Residue by residue: an antibody Fv against a T5orf172 domain protein

The target is a Bacteriophage T5 Orf172 DNA-binding domain-containing protein from a Poribacteria bacterium, and the sequence shown may be only one domain of it.

Target sequence: MGCVYILENPAMPDLIKIGQTGGTAQVCADELYTTGVPLPFKIVHEYPCENHAQLGRAIHQKLAPHRYDQNREFFEYPADDAYQLLRDLEDRSYRRWTSHFLTRFKKKAETP

The site on the target mixes three kinds of surface. Loops supply A11, M12, P13, D14, Y68, Y77 and P78; strands supply E8, L15 and E76; helices supply K62, P65, H66, D81 and L85. It therefore offers several acidic side chains beside prolines and aromatic rings. The binder is an antibody Fv, a heavy and a light variable domain, with each chain numbered sequentially from its first residue.

Starting design: VH: QVQLQESGPGLVAPSQSLSITCTVSGFSLTSYSVNWVRQPPGKGLEWLGMIFHDGQTKYNSALKSRLSISKDNSKSQVFLKMNSLHTDDTARYYCARSKNLKMEYWGQGTTLTVSS VL: DIVLTQSPASLSASVGETVTITCRASGNIDNNLAWYQQKQGKSPQLLVYSASRLADGVPSRFSGSGSGTQYSLKINSLQPEDFGSYYCQHSYAKPWTFGGGTKLEIK

This is the structural model for those sequences.
Amino acid sequence: MGCVYILENPAMPDLIKIGQTGGTAQVCADELYTTGVPLPFKIVHEYPCENHAQLGRAIHQKLAPHRYDQNREFFEYPADDAYQLLRDLEDRSYRRWTSHFLTRFKKKAETP
Amino acid sequence: QVQLQESGPGLVAPSQSLSITCTVSGFSLTSYSVNWVRQPPGKGLEWLGMIFHDGQTKYNSALKSRLSISKDNSKSQVFLKMNSLHTDDTARYYCARSKNLKMEYWGQGTTLTVSS
Amino acid sequence: DIVLTQSPASLSASVGETVTITCRASGNIDNNLAWYQQKQGKSPQLLVYSASRLADGVPSRFSGSGSGTQYSLKINSLQPEDFGSYYCQHSYAKPWTFGGGTKLEIK
Repeated sequence: MGCVYILENPAMPDLIKIGQTGGTAQVCADELYTTGVPLPFKIVHEYPCENHAQLGRAIHQKLAPHRYDQNREFFEYPADDAYQLLRDLEDRSYRRWTSHFLTRFKKKAETP
Repeated sequence: QVQLQESGPGLVAPSQSLSITCTVSGFSLTSYSVNWVRQPPGKGLEWLGMIFHDGQTKYNSALKSRLSISKDNSKSQVFLKMNSLHTDDTARYYCARSKNLKMEYWGQGTTLTVSS
Repeated sequence: DIVLTQSPASLSASVGETVTITCRASGNIDNNLAWYQQKQGKSPQLLVYSASRLADGVPSRFSGSGSGTQYSLKINSLQPEDFGSYYCQHSYAKPWTFGGGTKLEIK
């Protein structure tokens, strides 16, 4: 069981970091507190899920317009809204996946 | 108490350059982004651009070649500069503080008239 | 750039009526929409953000709704202080853009 996590940092007041891990958000937050970061990251949300890598990619893609730097996982976006988006994306991913499986056997076999 | 106040030249001739200053108080420019918005007389609002806490800027696509936004954190001032003025640039110019994608605090605006 | 189309451009209504103003986006903006009120001669004031959340101090007779490309601002039981202009604005991507505005006038 891993998670998708959302971090804030008072030194980066408009930004959130969204990551995923097979472990805990606390380990990831601790690893980010290096000499180049003047204040520790705070865990604002931790969303436990088995599909953490897939869900992490999905929210990064959805929030791409809000990405602050293309080489980094930081977004100009409200943390609580991002958390609600995670919940919506997991529900839609499950529904879409299930719907494709059950819709048409012939056509599903033709569409990868 | 959060306040923003715009100041500018009032009247400028066409083809000249504009400089408007937004003086802020009650918050640090290292903690919030500041936006510029204008409104021609009797018309709607137009976003011009913004400057982030770290000094990065984003601009209106149509005006990008003529705009420059900068700031002085120690003086609590944000600057809007615009080149090659045209009579269509006549408007009330506002600065507005944003955070979390919201422009919650606005200055009262300053009027710029571009006329011969 | 995302273009926001507001309708109607102007609207007349009486105190106590309920009105709805719409905002259509040229592309999906995923609820990154705000509504501003501007009374004549004043600065804009934020009413709604994230499509449906009321800003602090905004009366509950205001409500925002919508998703994707279609959004609405509803004002229940109009009060005299509600007359003025209303603007939608998206924050989905840079540049941010405003709708053309809706002028709400007393009938």

Every structure and every verdict on binding below was computed; none was measured in a laboratory. Each mutant was compared with the incumbent, the best design so far, which at first was the starting design.

The first mutant carried the substitutions heavy T30M (CDR-H1) and light K94Y (CDR-L3). It was a poorer predicted binder, so the starting design remained the incumbent. Heavy T30 had only grazed the target's P13, while light K94 had formed a salt bridge with E76. The mutant's pose was too uncertain to show new contacts, but neutral tyrosine cannot replace that salt bridge, which may have contributed.

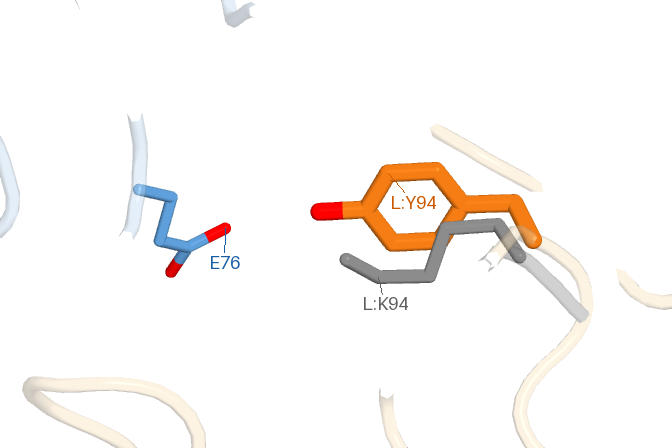
Light K94Y, with the old side chain in gray, the new one in orange and the target's E76 in blue. Each close-up shows one of several predicted models, with close polar atoms joined by dashes; some don't hold up in repeat predictions, and the text doesn't count them.

The second mutant paired heavy L101F (CDR-H3) with light D30L (CDR-L1). It was inferior by the computed score, and the incumbent stood. Heavy L101 had lain against E76, Y77 and P78, and light D30 had formed a salt bridge with K62. Neither replacement could be placed reliably. Phenylalanine is bulkier than leucine and may have fitted poorly, though the pairing leaves the blame open.

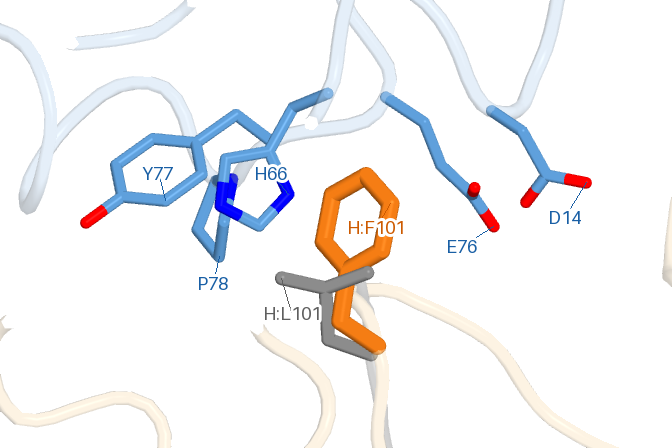
Heavy L101F laid onto the earlier design's pose, near the target's D14, H66, E76, Y77 and P78.

Next came heavy S33R (CDR-H1) with light K94Q. This mutant was predicted to diminish binding, and the incumbent was kept. Heavy S33 had hydrogen-bonded to D14, and light K94 had its salt bridge with E76. The model gave no trustworthy position for either new side chain; arginine's much greater size at 33 may have been hard to accommodate.

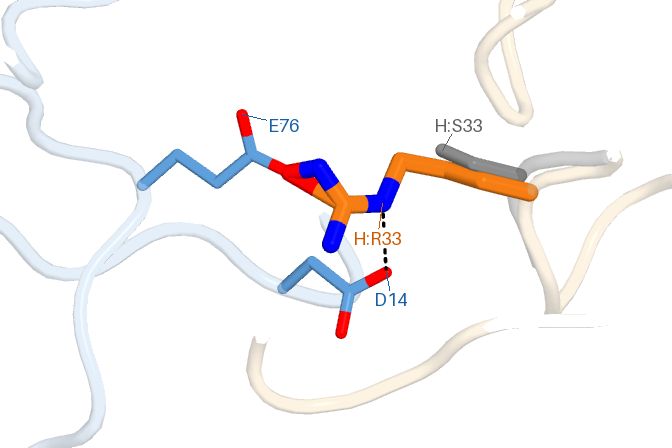
Heavy S33R, with the target's D14 and E76.

Heavy Q56Y (CDR-H2) was then combined with light K94N. The pair was predicted to destabilize the complex, leaving the incumbent unchanged. Heavy Q56 had rested on Y68, and light K94 had paired with E76. Again the predicted pose was unreliable. Asparagine is neutral and shorter than lysine, so the loss of the E76 salt bridge is a plausible factor.

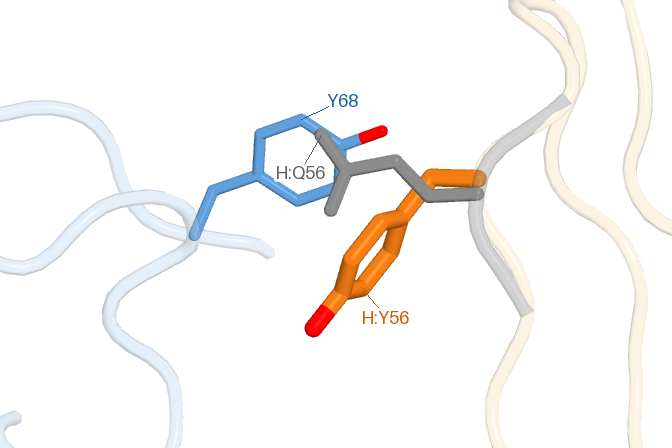
Heavy Q56Y laid onto the earlier design's pose, beside the target's Y68.

Two neighbors in CDR-H2 changed together in the next mutant: heavy F52Y and heavy H53W. It was superior by the computed score and became the incumbent. Y52 kept F52's contacts with Y68 and E76 and added a hydrogen bond to E76. W53 extended H53's contact with P13 to M12 and L15, and its side chain hydrogen-bonded to the backbone of P13. Nearby, heavy K99 gained a salt bridge with D14 and heavy N100 a backbone hydrogen bond to it, while heavy S33 lost its own. Tryptophan's larger nonpolar surface probably suited this patch, but the two substitutions were not separated.

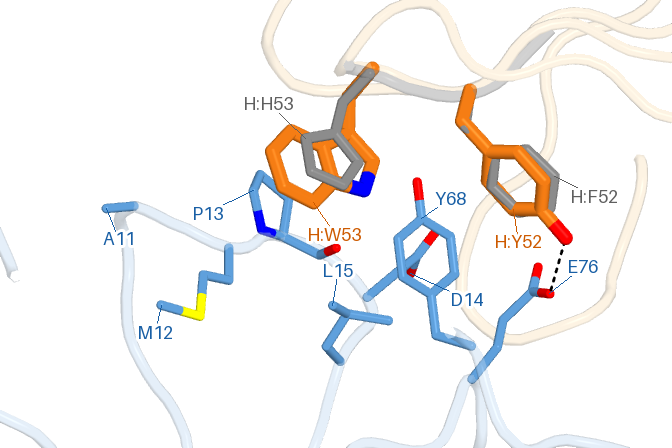
Heavy F52Y and H53W, with the target's A11, M12, P13, D14, L15, Y68 and E76.

The following mutant combined heavy Y52F with heavy K99D (CDR-H3). It was predicted to diminish binding severely, so the incumbent held. Y52 had touched Y68 and hydrogen-bonded to E76; K99 had formed a salt bridge with D14. The mutant's interface could not be modelled with confidence. Aspartate would put a negative charge where lysine had faced the acidic D14, a likely source of repulsion.

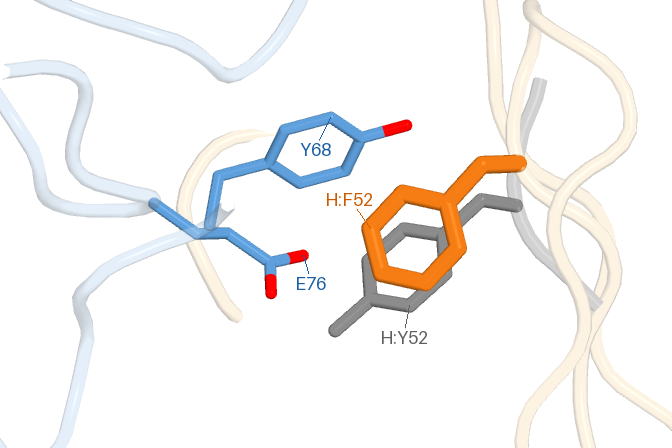
Heavy Y52F, with the target's Y68 and E76.

Heavy N100K (CDR-H3) was joined with light Y92H (CDR-L3). This mutant was predicted to boost binding and became the incumbent. K100 kept N100's backbone hydrogen bond to D14, formed a salt bridge with E8 and lay against D14, Y77 and P78. Light H92 kept the backbone hydrogen bond to H66 but gave up Y92's contact with P65. Heavy S33 regained its hydrogen bond to D14, while K99 moved from D14 to P13 and W53 touched D14 but lost its hydrogen bond to P13's backbone. Lysine's positive charge near E8 is a reasonable explanation, though H92 may also have mattered.

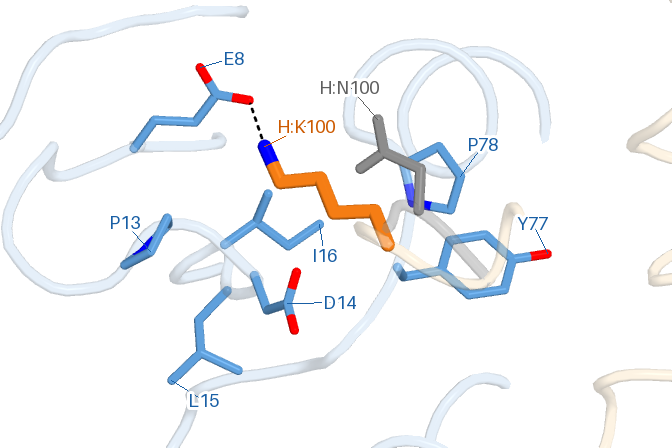
Heavy N100K, with the target's E8, P13, D14, L15, I16, Y77 and P78.

Heavy Y52W and heavy L101V formed the next pair. The mutant was a far poorer predicted binder, and the incumbent stayed. W52 retained the contacts with Y68 and E76, including the hydrogen bond to E76. V101 still reached E76 and P78 but lost Y77, as might be expected of a smaller side chain. That modest loss does not fully explain so large a drop.

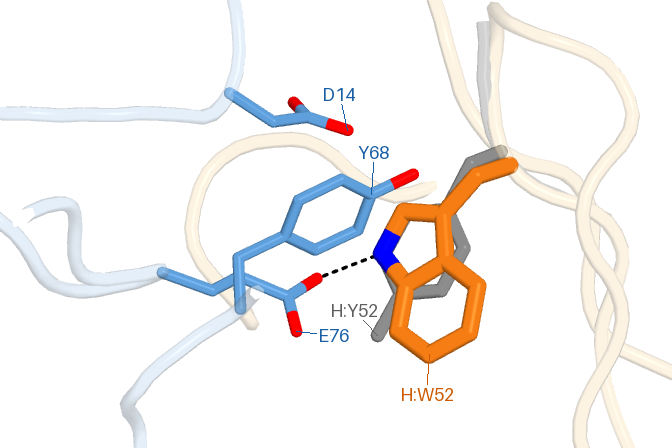
Heavy Y52W, with the target's D14, Y68 and E76.

Then heavy K100T was tried with light K94E. The pair was predicted to destabilize the complex strongly, and the incumbent was retained. K100 had bridged to E8 and touched D14, Y77 and P78, while light K94 had paired with E76. The model could not settle on a pose. Glutamate at light 94 would replace attraction to E76 with likely repulsion.

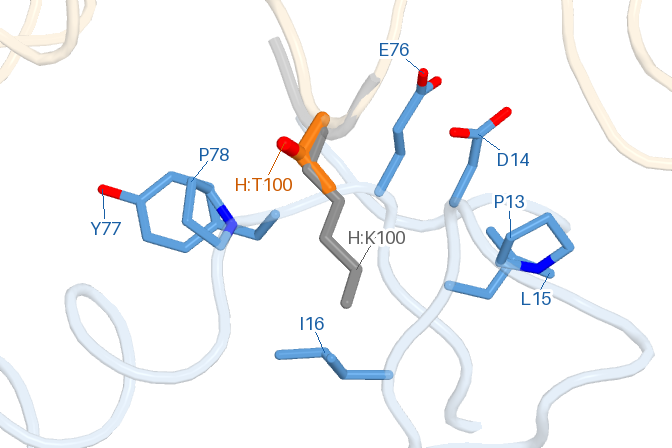
Heavy K100T, with the target's P13, D14, L15, I16, E76, Y77 and P78.

The next mutant held heavy S31F (CDR-H1) and light H92Y. It was inferior by the computed score, so the incumbent remained. S31 had only brushed P13, and F31 did little more, grazing P10 and P13. Light Y92 restored contact with P65 but lost the backbone hydrogen bond to H66, and light N32 came away from Y77. The lost light-chain contacts may outweigh the one regained.

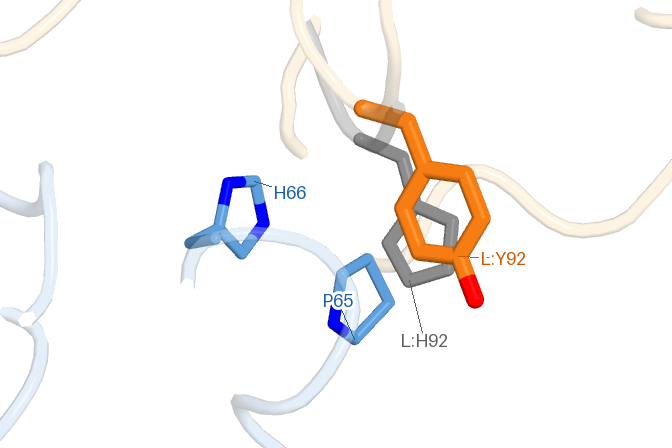
Light H92Y, with the target's P65 and H66.

Heavy Y52F returned, now with heavy K100A. This mutant was predicted to diminish binding, and the incumbent was unchanged. F52 still lay against Y68 and E76 but lacked the hydrogen bond to E76. A100 kept the backbone hydrogen bond to D14 and contact with P78, but lost the E8 salt bridge and the contacts with D14 and Y77. Alanine is short and uncharged, which fits those losses.

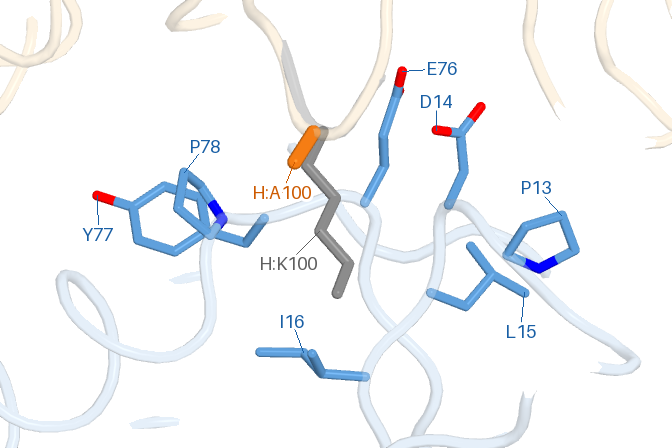
Heavy K100A, with the target's P13, D14, L15, I16, E76, Y77 and P78.

Light D30L was next combined with light S50A (CDR-L2). The mutant was a better predicted binder and became the incumbent. L30 still lay against K62, without D30's salt bridge, and A50 merely skimmed D81, where S50 had hydrogen-bonded. Light H92 gained contact with P65 and a side-chain hydrogen bond to H66. On the heavy chain, S33 lost its bond to D14, W53 its contact with D14 and K99 its contact with P13. The gains at H92 may have helped, but these contacts do not clearly account for the result.

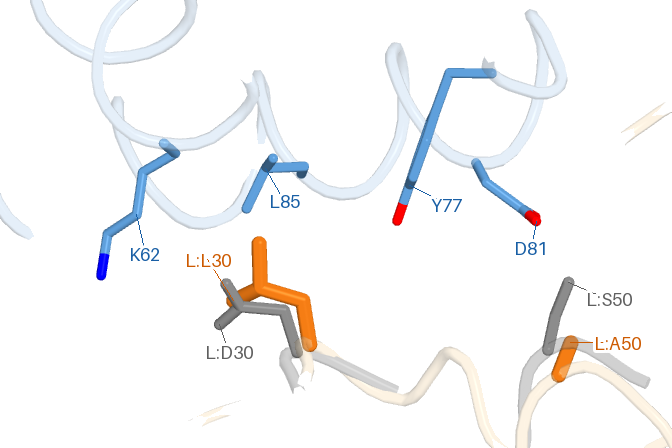
Light D30L and S50A, with the target's K62, Y77, D81 and L85.

Heavy L101P and light H92N were paired next. The mutant was far inferior by the computed score, and the incumbent stood. L101 had covered E76, Y77 and P78; H92 had touched P65 and hydrogen-bonded to H66. No dependable pose emerged for the replacements. Proline restricts the backbone, which may have disturbed the CDR-H3 loop.

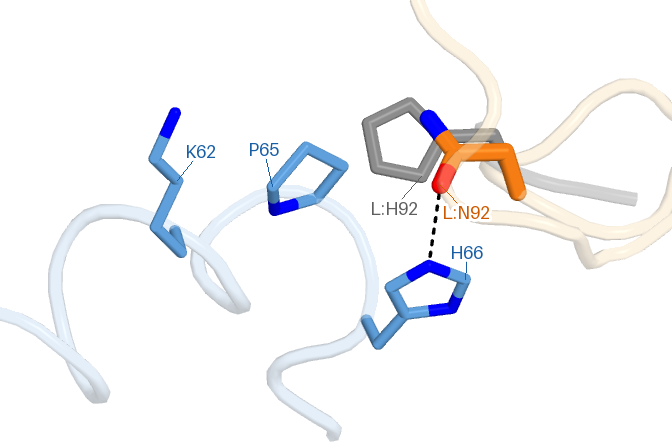
Light H92N, with the target's K62, P65 and H66.

Heavy W53H was then joined with light R53Y (CDR-L2). This pair was predicted to destabilize the complex, so the incumbent was kept. H53 held on to M12 and P13 but lost L15 and the hydrogen bond to P13's backbone. Light R53 had formed a salt bridge with D81; Y53 made no lasting contact. New heavy-chain contacts, including S33's hydrogen bond to D14, did not compensate. Neutral tyrosine cannot supply arginine's charge, a probable part of the loss.

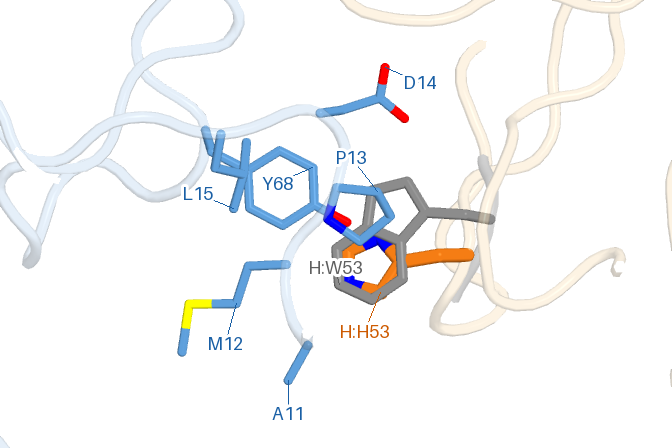
Heavy W53H, with the target's A11, M12, P13, D14, L15 and Y68.

Heavy D54N (CDR-H2) came with light N32D (CDR-L1). The mutant was a poorer predicted binder, and the incumbent persisted. N54 preserved D54's hydrogen bond to Y68. Light N32 had touched and hydrogen-bonded to Y77; D32 hydrogen-bonded to H66 instead, while light H92 lost its side-chain bond there. Heavy W53 exchanged L15 for A11. Losing Y77 is the clearest candidate cause, though not a proven one.

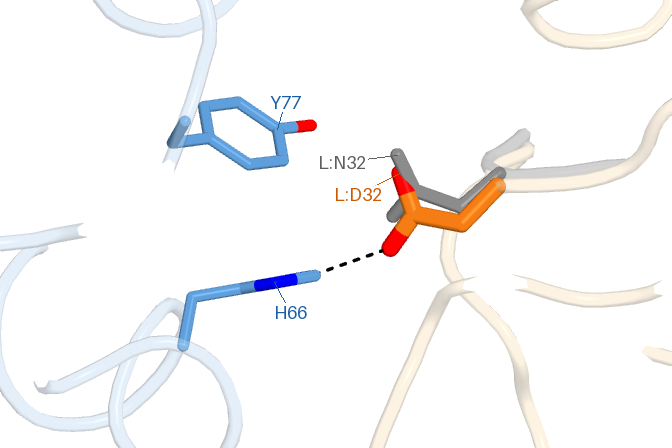
Light N32D, with the target's H66 and Y77.

Heavy L101V reappeared, this time with light R53T. It was predicted to diminish binding greatly, and the incumbent was retained. L101's contacts with E76, Y77 and P78 and R53's salt bridge with D81 were both at stake, and the mutant's pose was unreliable. Threonine has no charge to offer D81, which may explain part of the drop.

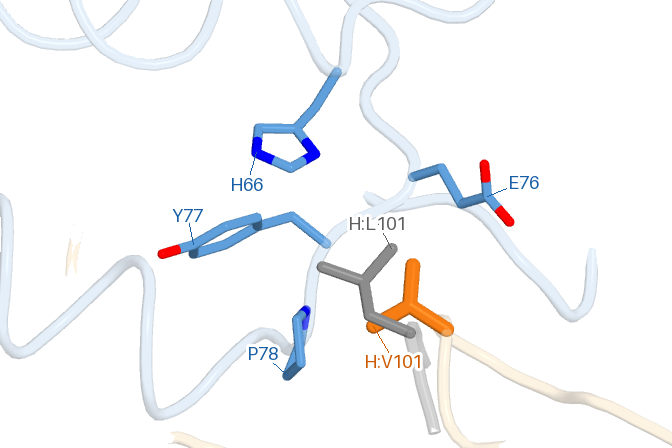
Heavy L101V, with the target's H66, E76, Y77 and P78.

Heavy Y52A was tested with heavy D54Y. The mutant was a much poorer predicted binder, and the incumbent did not change. A52 made no lasting contact, whereas Y52 had engaged Y68 and E76. Y54 lay against Y68 and hydrogen-bonded to E76, yet Q56 lost Y68 and L101 lost E76. Alanine is probably too small to fill tyrosine's place.

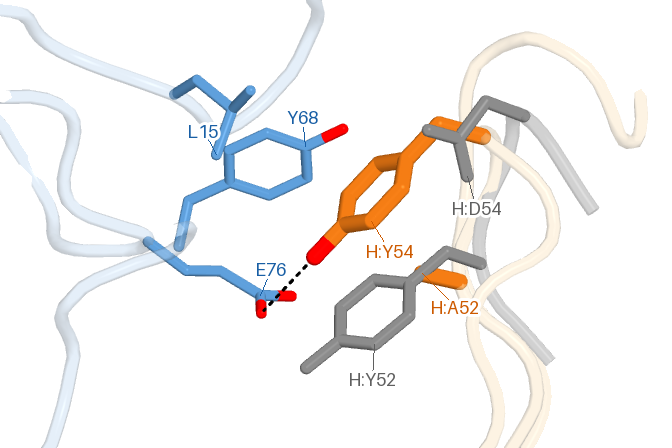
Heavy Y52A and D54Y, with the target's L15, Y68 and E76.

The overall best was therefore the mutant with light D30L and S50A, built on heavy F52Y, H53W and N100K and light Y92H. It was predicted to be a far better binder than the starting design, with a confidently modelled interface.

Best design: VH: QVQLQESGPGLVAPSQSLSITCTVSGFSLTSYSVNWVRQPPGKGLEWLGMIYWDGQTKYNSALKSRLSISKDNSKSQVFLKMNSLHTDDTARYYCARSKKLKMEYWGQGTTLTVSS VL: DIVLTQSPASLSASVGETVTITCRASGNILNNLAWYQQKQGKSPQLLVYAASRLADGVPSRFSGSGSGTQYSLKINSLQPEDFGSYYCQHSHAKPWTFGGGTKLEIK

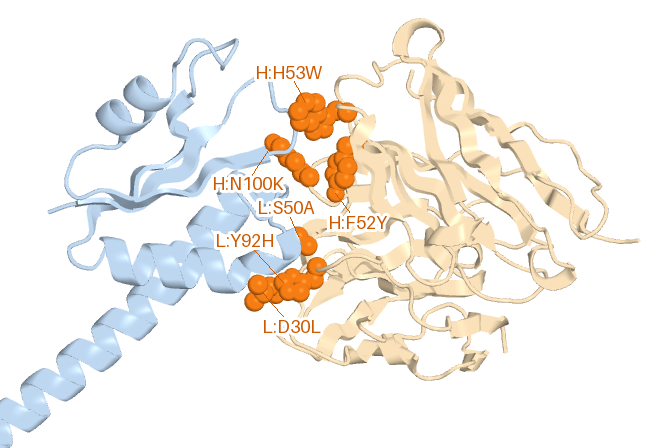
The whole complex, with the target in pale blue, the binder in pale orange and the side chains changed from the start as orange spheres.

For this target, the predictions favor a heavy chain that presents aromatic side chains to the loops and strands. Tyrosine at 52 serves Y68 and E76, and tryptophan at 53 covers M12, P13 and L15. Leucine at 101 suits E76, Y77 and P78: phenylalanine, valine and proline all appeared in poorer mutants, always beside another substitution. Lysine is favored at 100, although its salt bridge with E8 is absent from the best design's model, and an acidic residue at 99, near D14, looks unwise.

On the light chain, positive charge is favored at 94 to meet E76 and at 53 to meet D81. Every neutral or acidic replacement there accompanied a predicted loss, though never alone. Histidine at 92 suits P65 and H66, and asparagine at 32 suits Y77. Leucine at 30 and alanine at 50 were favored together, so their separate value is unknown, and leucine at 30 also appeared in a poorer mutant. Above all, the predictions advise against placing acidic side chains opposite D14 or E76, and against trimming the side chains that fill the heavy-chain contacts.